# A minibinder against a Takahashivirus base plate wedge subunit

The starting design was a 70-residue minibinder that laid its first and third helices across a surface of β-strands and loops. Its target was the Takahashivirus base plate wedge subunit, or possibly one domain of it.

Target sequence: MADDIFKSELLLEKSIYNTNAERKDLEALAQTIQNLMIIEQGTYPNQPELGVGIENYQFEFIDDQLKQELKEKVDNQISKFIPTNIGIQFDLDTVDNDRGSKILVFTFIVSRDIQTTNDPDQITIIFGRQSNKKVISKIIL

Starting binder: SKEDIKRIGEQTFAIVREYAENEGLSEEEFQEALKEAMKRAKAKAGGGKSEKTLYLYYKELIIEFFRLLN

Computed backbone of the complex, before any changes:
Amino acid sequence: MADDIFKSELLLEKSIYNTNAERKDLEALAQTIQNLMIIEQGTYPNQPELGVGIENYQFEFIDDQLKQELKEKVDNQISKFIPTNIGIQFDLDTVDNDRGSKILVFTFIVSRDIQTTNDPDQITIIFGRQSNKKVISKIIL
Amino acid sequence: SKEDIKRIGEQTFAIVREYAENEGLSEEEFQEALKEAMKRAKAKAGGGKSEKTLYLYYKELIIEFFRLLN
């Protein structure tokens, strides 16, 4: 696993002169968060604590207690594995229907040290299963 | 930015169409569900055009569309 795929020499160079690097940086962060959510603890022997294992929650009934447990786990993983100079707050919305289908919608608000007057960046990550048992993981930014 | 909002909207509509296709909805069924989901999302987001309101609108649109697929 890359230590910090958020940072690159290309990003530094482009962040001085055009906003394309900022967009790619946000996309890389979103992918990193998505990967962190999908990884199950124990998958990487050198870092056995890495991962949320979100698929385990997609087959469970998510009451308020389990929802809080999931939020705490996600917060813990972000604290441990995402650079601390990036401020990340998030909300979780859960949707269950009568067929037992679930969608988990994470809304991440990203604050950077560089600019204090810009609107915050938002990343939405959706994890879901449909009635045809197809698993969906989507990023919106 | 307005470009970000446009992109998020396009992504949102592509996602809900994919849900509809996977569930086997006809185009007529998709349009009915989409219309109702947009109505519910607008009600929850407040109907304004600020970037904050439009982000909430698209988030709620996905949630409400999924609820309607039951």

On helix 1, Ile8 and Ile15 rested on target Ile140, Glu18 paired with target Lys138, and Tyr19, Asn22 and Glu23 gathered around target Gln130. On helix 3, Lys59 paired with target Asp93, while Ile63, Phe66 and Arg67 covered target Val95.

All structures were computed, and effects on binding were predicted from those models rather than measured. Each variant was made from the current lead, initially the starting design, and its mutations were carried forward only if it improved on that lead.

## 1. Arg67Trp

Arg67Trp was predicted to reduce binding greatly. Arginine had lain against target Val95 near the end of helix 3. With tryptophan, the binder could not be placed reliably, so a poor fit of the rigid ring was only a possible explanation.

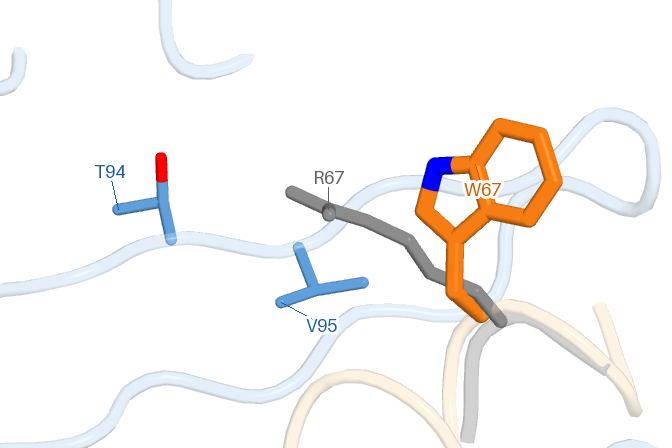
Arg67Trp overlaid on the earlier pose near target Thr94 and Val95, with the old side chain gray, the new one orange and target residues blue. Here and below, any dashes link polar atoms that lie close in one sampled model; a bond that most other predictions lack is treated as absent in the text.

## 2. Arg7Val

After Arg7Val, the binder was expected to bind far more loosely. On helix 1, Arg7 had leaned on target Arg23 despite their like charges and hydrogen-bonded to the backbone of target Leu141. No dependable pose emerged with valine, which was perhaps too short to reach these partners.

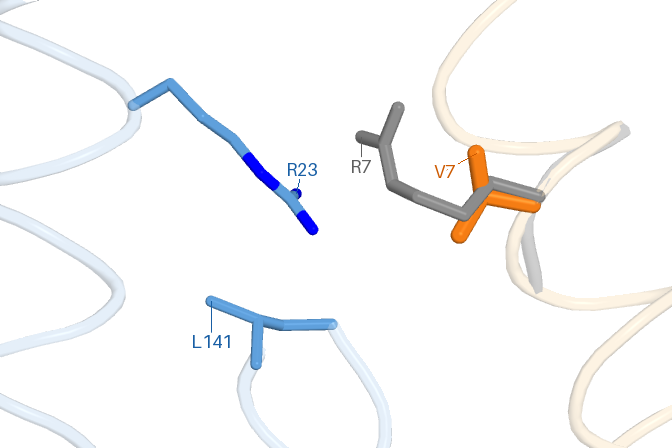
Arg7Val overlaid on the earlier pose, with target Arg23 and Leu141.

## 3. Asp4Lys

For Asp4Lys, the computed verdict was strongly favorable. Aspartate, early in helix 1, had made no lasting contact, whereas lysine formed a salt bridge with target Asp121. Its length and positive charge probably suited that acidic neighbor. Binder Glu23 also gained a salt bridge to target Arg99. This variant became the current lead.

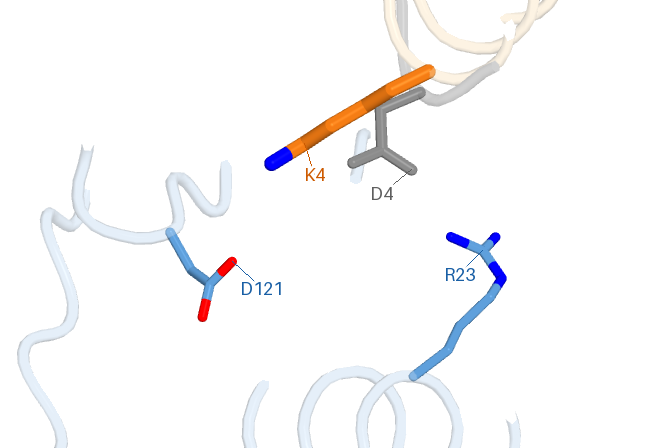
Asp4Lys with target Arg23 and Asp121.

## 4. Tyr55Ala

The predicted effect of Tyr55Ala was essentially nil. The tyrosine on helix 3 had rested against target Gln122, which alanine only grazed, suggesting that the ring contributed little. The current lead kept Tyr55.

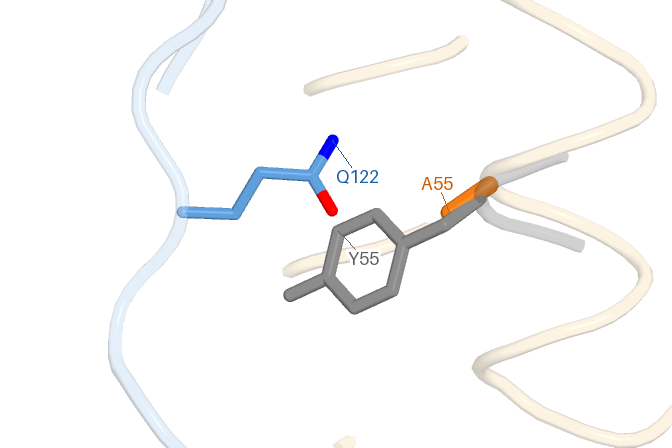
Tyr55Ala with target Gln122.

## 5. Lys4Glu

Lys4Glu was classed as reducing predicted affinity. The salt bridge to target Asp121 gave way to neighboring negative charges. Both acidic residues at binder position 4 had now fared worse than lysine, which supported an electrostatic explanation.

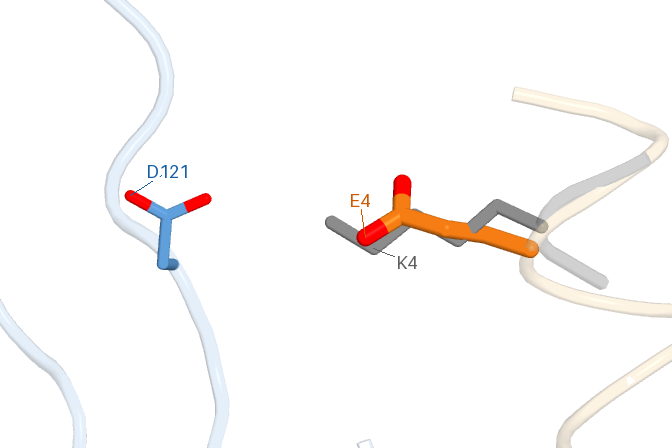
Lys4Glu with target Asp121.

## 6. Lys59Arg

Relative to the current lead, Lys59Arg weakened modelled binding. Arginine preserved lysine's salt bridge to target Asp93 and added a hydrogen bond to target Thr107. These contacts did not explain the loss, a reminder that an extra bond need not help.

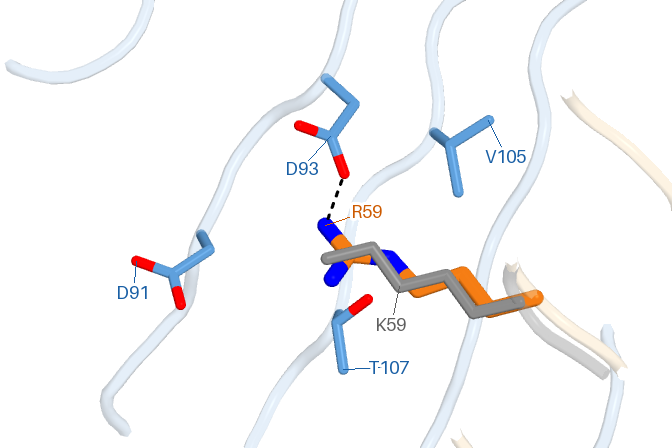
Lys59Arg with target Asp91, Asp93, Val105 and Thr107.

## 7. Phe66Val

After Phe66Val, the binder was expected to bind more tightly. Valine kept phenylalanine's contacts with target Val95, Ser101 and Ile103 but gave up those with Asn97 and Lys102. Binder Tyr19 now reached target Ser101 and the Lys102 backbone, and binder Asn22 met target Lys134, although binder Glu23 lost its bridge to target Arg99. The smaller hydrophobic side chain may have let helix 1 settle more closely. The current lead now carried Lys4 and Val66.

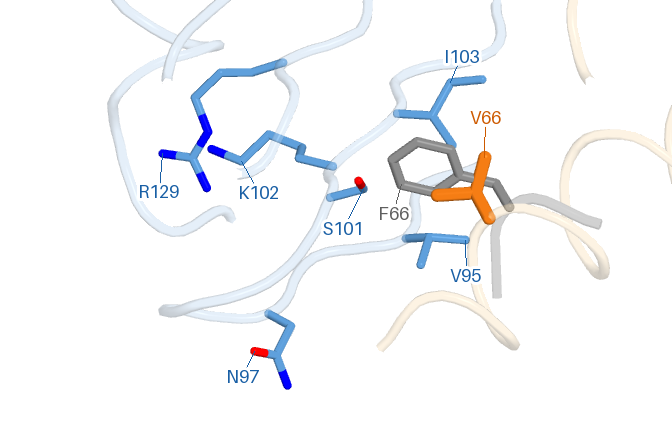
Phe66Val with target Val95, Asn97, Ser101, Lys102 and Ile103.

## 8. Glu23Tyr and Asn70Ser

For Glu23Tyr with Asn70Ser, the computed verdict was unfavorable. Glu23 had hydrogen-bonded to target Ser101, Gln130 and Ser131, which tyrosine merely brushed. The binder's terminal Asn70 had touched target Asn97, Gly100 and Ser101, while serine found no stable partner. Either loss could have mattered.

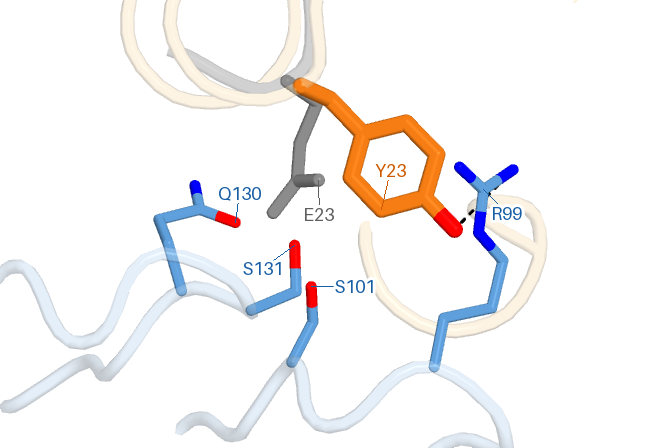
Glu23Tyr with target Arg99, Ser101, Gln130 and Ser131.

## 9. Arg67Trp

The predicted effect of Arg67Trp, now made alongside Lys4 and Val66, was unfavorable. Tryptophan lay on target Val95 as arginine had, and binder Asn22 gained a hydrogen bond to target Gln130. However, binder Tyr19 and Val66 lost contact with target Ser101, and Tyr19 lost its bond to target Lys102. The bulky ring may have shifted the binder's seating.

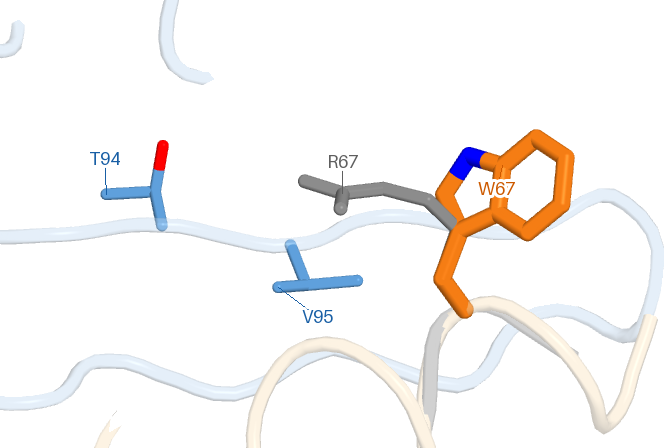
Arg67Trp with target Thr94 and Val95.

## 10. Ile63Glu

Ile63Glu was classed as sharply reducing predicted affinity. Isoleucine had sat against target Asp93 and Val95, and the variant had no trustworthy placement. A carboxylate there would probably be repelled by the aspartate and poorly solvated beside the valine.

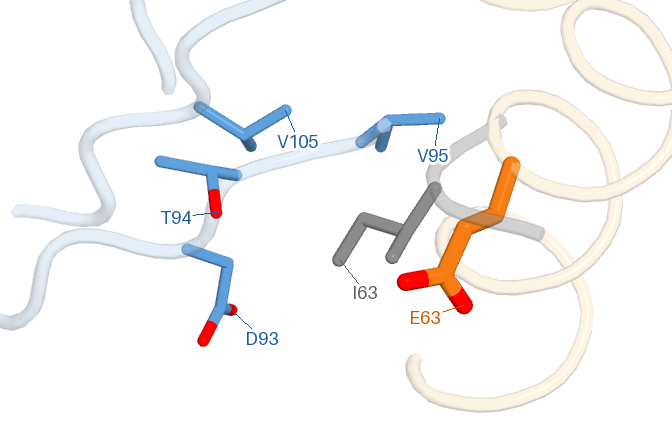
Ile63Glu with target Asp93, Thr94, Val95 and Val105.

## 11. Glu23Phe

Glu23Phe was predicted to reduce binding. Phenylalanine still touched target Gln130, but its ring could not replace glutamate's hydrogen bonds to that residue, Ser101 and Ser131. Binder Gln11 and Tyr19 also lost hydrogen bonds, while binder Ile63 gained contact with target Val105. The site around position 23 appeared to favor polar bonding over aromatic bulk.

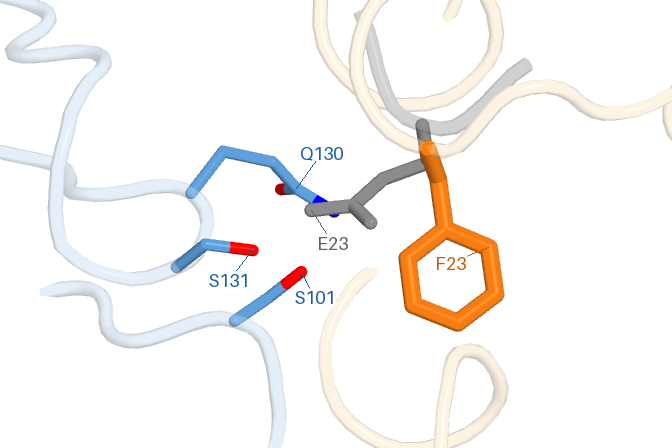
Glu23Phe with target Ser101, Gln130 and Ser131.

## 12. Glu18Leu

After Glu18Leu, much looser binding was expected. Glutamate had rested on target Ile136 while forming a salt bridge with target Lys138. The variant's position was uncertain, but the missing charge was a plausible cause, since leucine could offer only nonpolar contact.

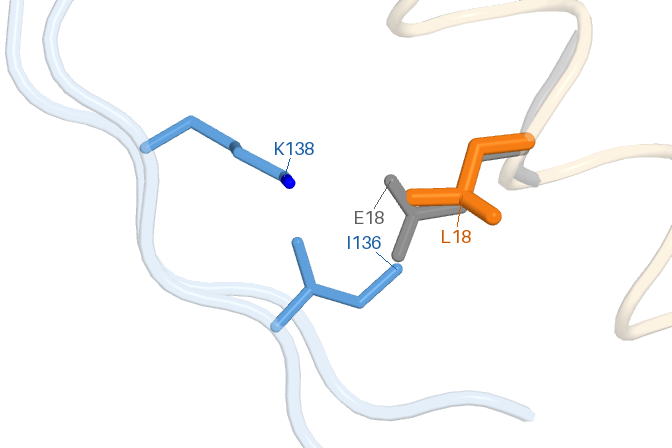
Glu18Leu overlaid on the earlier pose, with target Ile136 and Lys138.

## 13. Gln11Leu

For Gln11Leu, the computed verdict was strongly unfavorable. On helix 1, glutamine had lain against target Ile140 and hydrogen-bonded to the backbone of Leu141, the last residue of the target chain. Leucine yielded no reliable complex. Its size is similar, so the missing amide probably mattered.

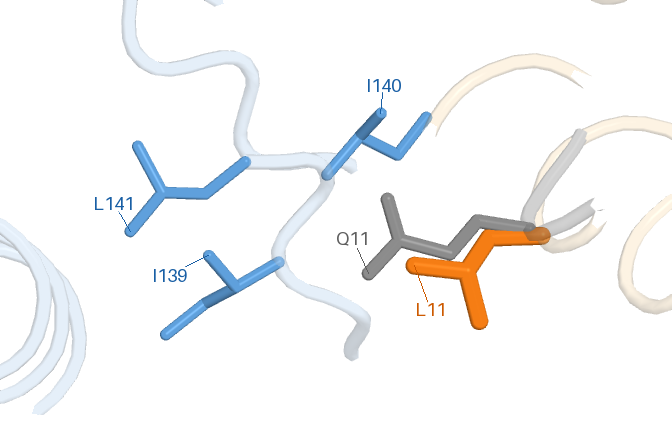
Gln11Leu overlaid on the earlier pose, with target Ile139, Ile140 and Leu141.

## 14. Asn22Met and Ile63Thr

The predicted effect of Asn22Met with Ile63Thr was highly unfavorable. Asn22 had touched target Gln130 and hydrogen-bonded to target Lys134, while Ile63 had covered target Asp93 and Val95. No dependable new contacts could be assigned. One mutation removed an amide and the other reduced hydrophobic surface, and their effects could not be separated.

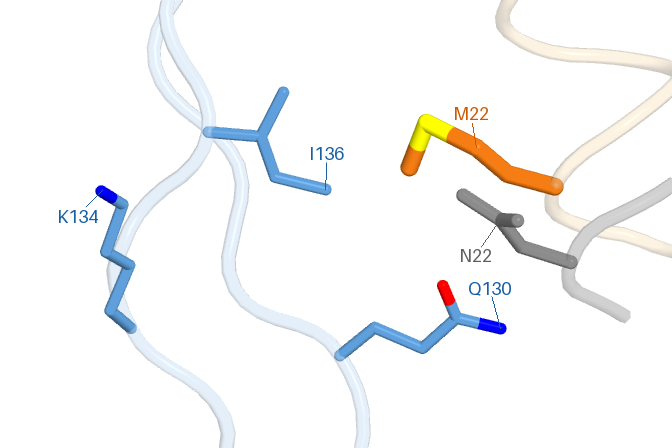
Asn22Met with target Gln130, Lys134 and Ile136.

## 15. Tyr55Lys and Asn70Thr

Tyr55Lys with Asn70Thr was classed as roughly neutral for predicted affinity. Lysine scarcely reached tyrosine's former partner, target Gln122. Threonine kept contact with target Asn97 but lost Gly100 and Ser101. Both positions seemed tolerant, although opposing effects could have cancelled. Neither mutation was kept.

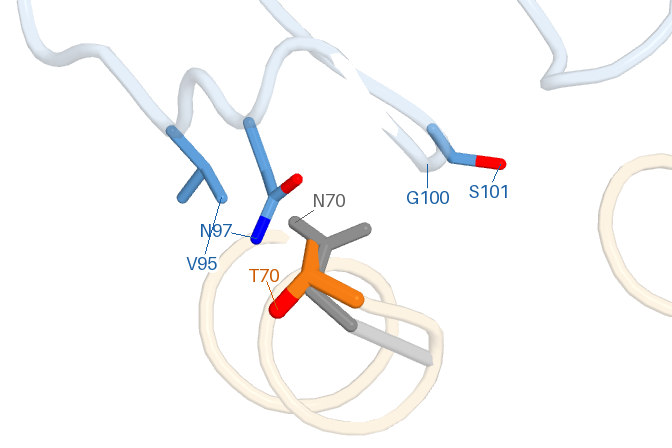
Asn70Thr with target Val95, Asn97, Gly100 and Ser101.

## 16. Glu18Ala

Glu18Ala greatly weakened modelled binding. It removed the side chain that had met target Ile136 and Lys138, and no convincing pose remained. With both leucine and alanine faring badly, the lost salt bridge was the likeliest common cause.

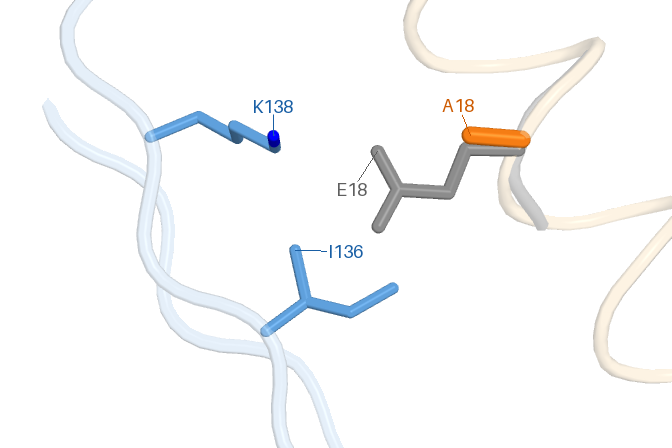
Glu18Ala overlaid on the earlier pose, with target Ile136 and Lys138.

## 17. Arg7Glu

After Arg7Glu, the binder was expected to bind more loosely. Glutamate turned the like-charge encounter with target Arg23 into a salt bridge, but lacked arginine's packing there and its hydrogen bond to target Leu141. Binder Tyr19 and Asn70 also lost interactions with target Ser101. Together, these losses apparently outweighed the better charge match.

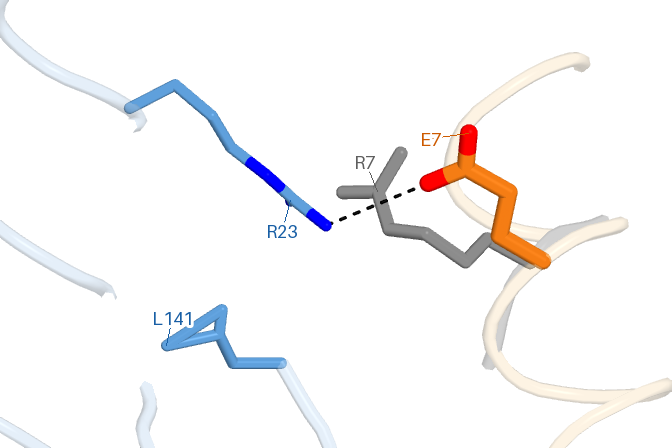
Arg7Glu with target Arg23 and Leu141.

## 18. Glu18Lys and Glu23Asp

For Glu18Lys with Glu23Asp, the computed verdict was strongly unfavorable. The complex could not be modelled reliably. Lysine would face its own charge at target Lys138, and the shorter aspartate might miss glutamate's partners, target Ser101, Gln130 and Ser131. Earlier variants made position 18 a suspect, but neither mutation was tested alone.

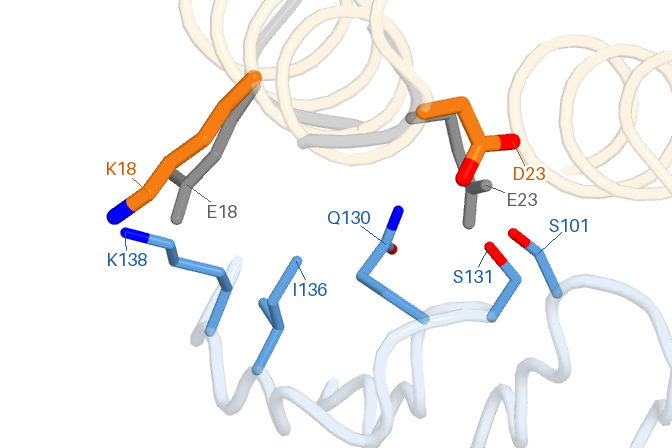
Glu18Lys and Glu23Asp overlaid on the earlier pose, with target Ser101, Gln130, Ser131, Ile136 and Lys138.

## 19. Ile8Tyr and Tyr19Leu

The predicted effect of Ile8Tyr with Tyr19Leu was favorable. Tyr8 kept isoleucine's contact with target Ile140, reached Leu141 and hydrogen-bonded to target Gln122 and Thr124. Leu19 stayed against target Gln130 and Ile136 but released Ser101, Lys102 and Ile103.

Elsewhere, binder Asn22 gained hydrogen bonds to target Gln130 and Asn132, as did binder Glu23 to target Arg99. Binder Arg7 lost its bond to target Leu141, and binder Glu18 and Lys59 lost some packing. Tyrosine's ring and hydroxyl may have suited the mixed surface at position 8, or the smaller leucine may have eased the fit, so neither earned sole credit. Both were kept.

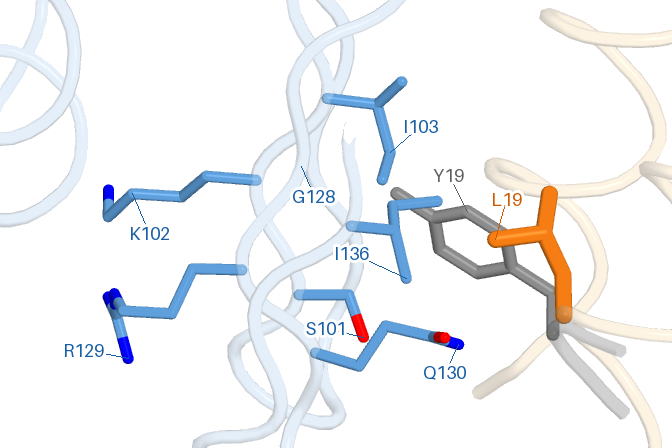
Tyr19Leu with target Ser101, Lys102, Ile103, Gln130 and Ile136.

## What the target wants from a binder

The best design combined Asp4Lys, Ile8Tyr, Tyr19Leu and Phe66Val. Its interface was modelled with confidence, and its predicted binding was far better than that of the start.

Final binder: SKEKIKRYGEQTFAIVRELAENEGLSEEEFQEALKEAMKRAKAKAGGGKSEKTLYLYYKELIIEFVRLLN

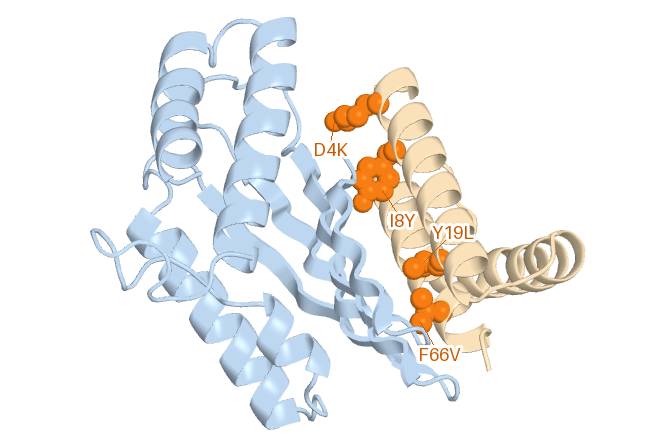
The final complex, with the target pale blue, the binder pale orange and side chains that differ from the start as orange spheres.

On binder helix 1, the predictions favored complementary charges, with Lys4 facing target Asp121 and Glu18 facing target Lys138. They also favored hydrogen-bonding side chains, namely Gln11 by target Leu141 and Glu23 by target Gln130 and Ser131, with less direct evidence for Asn22. Arginine was preferred at position 7, and Tyr8 and Leu19 were favored as a pair.

On helix 3, they favored Lys59 opposite target Asp93, with the compact hydrophobic Ile63 and Val66 and the flexible Arg67 around target Val95. Binder position 55, and possibly 70, tolerated change.

The predictions argued against an acid at binder position 4 or 63, an aromatic ring at 23, 66 or 67, and nonpolar replacements at 7, 11 or 18. They also disfavored Glu7 and Arg59, even though each formed a new bond to the target.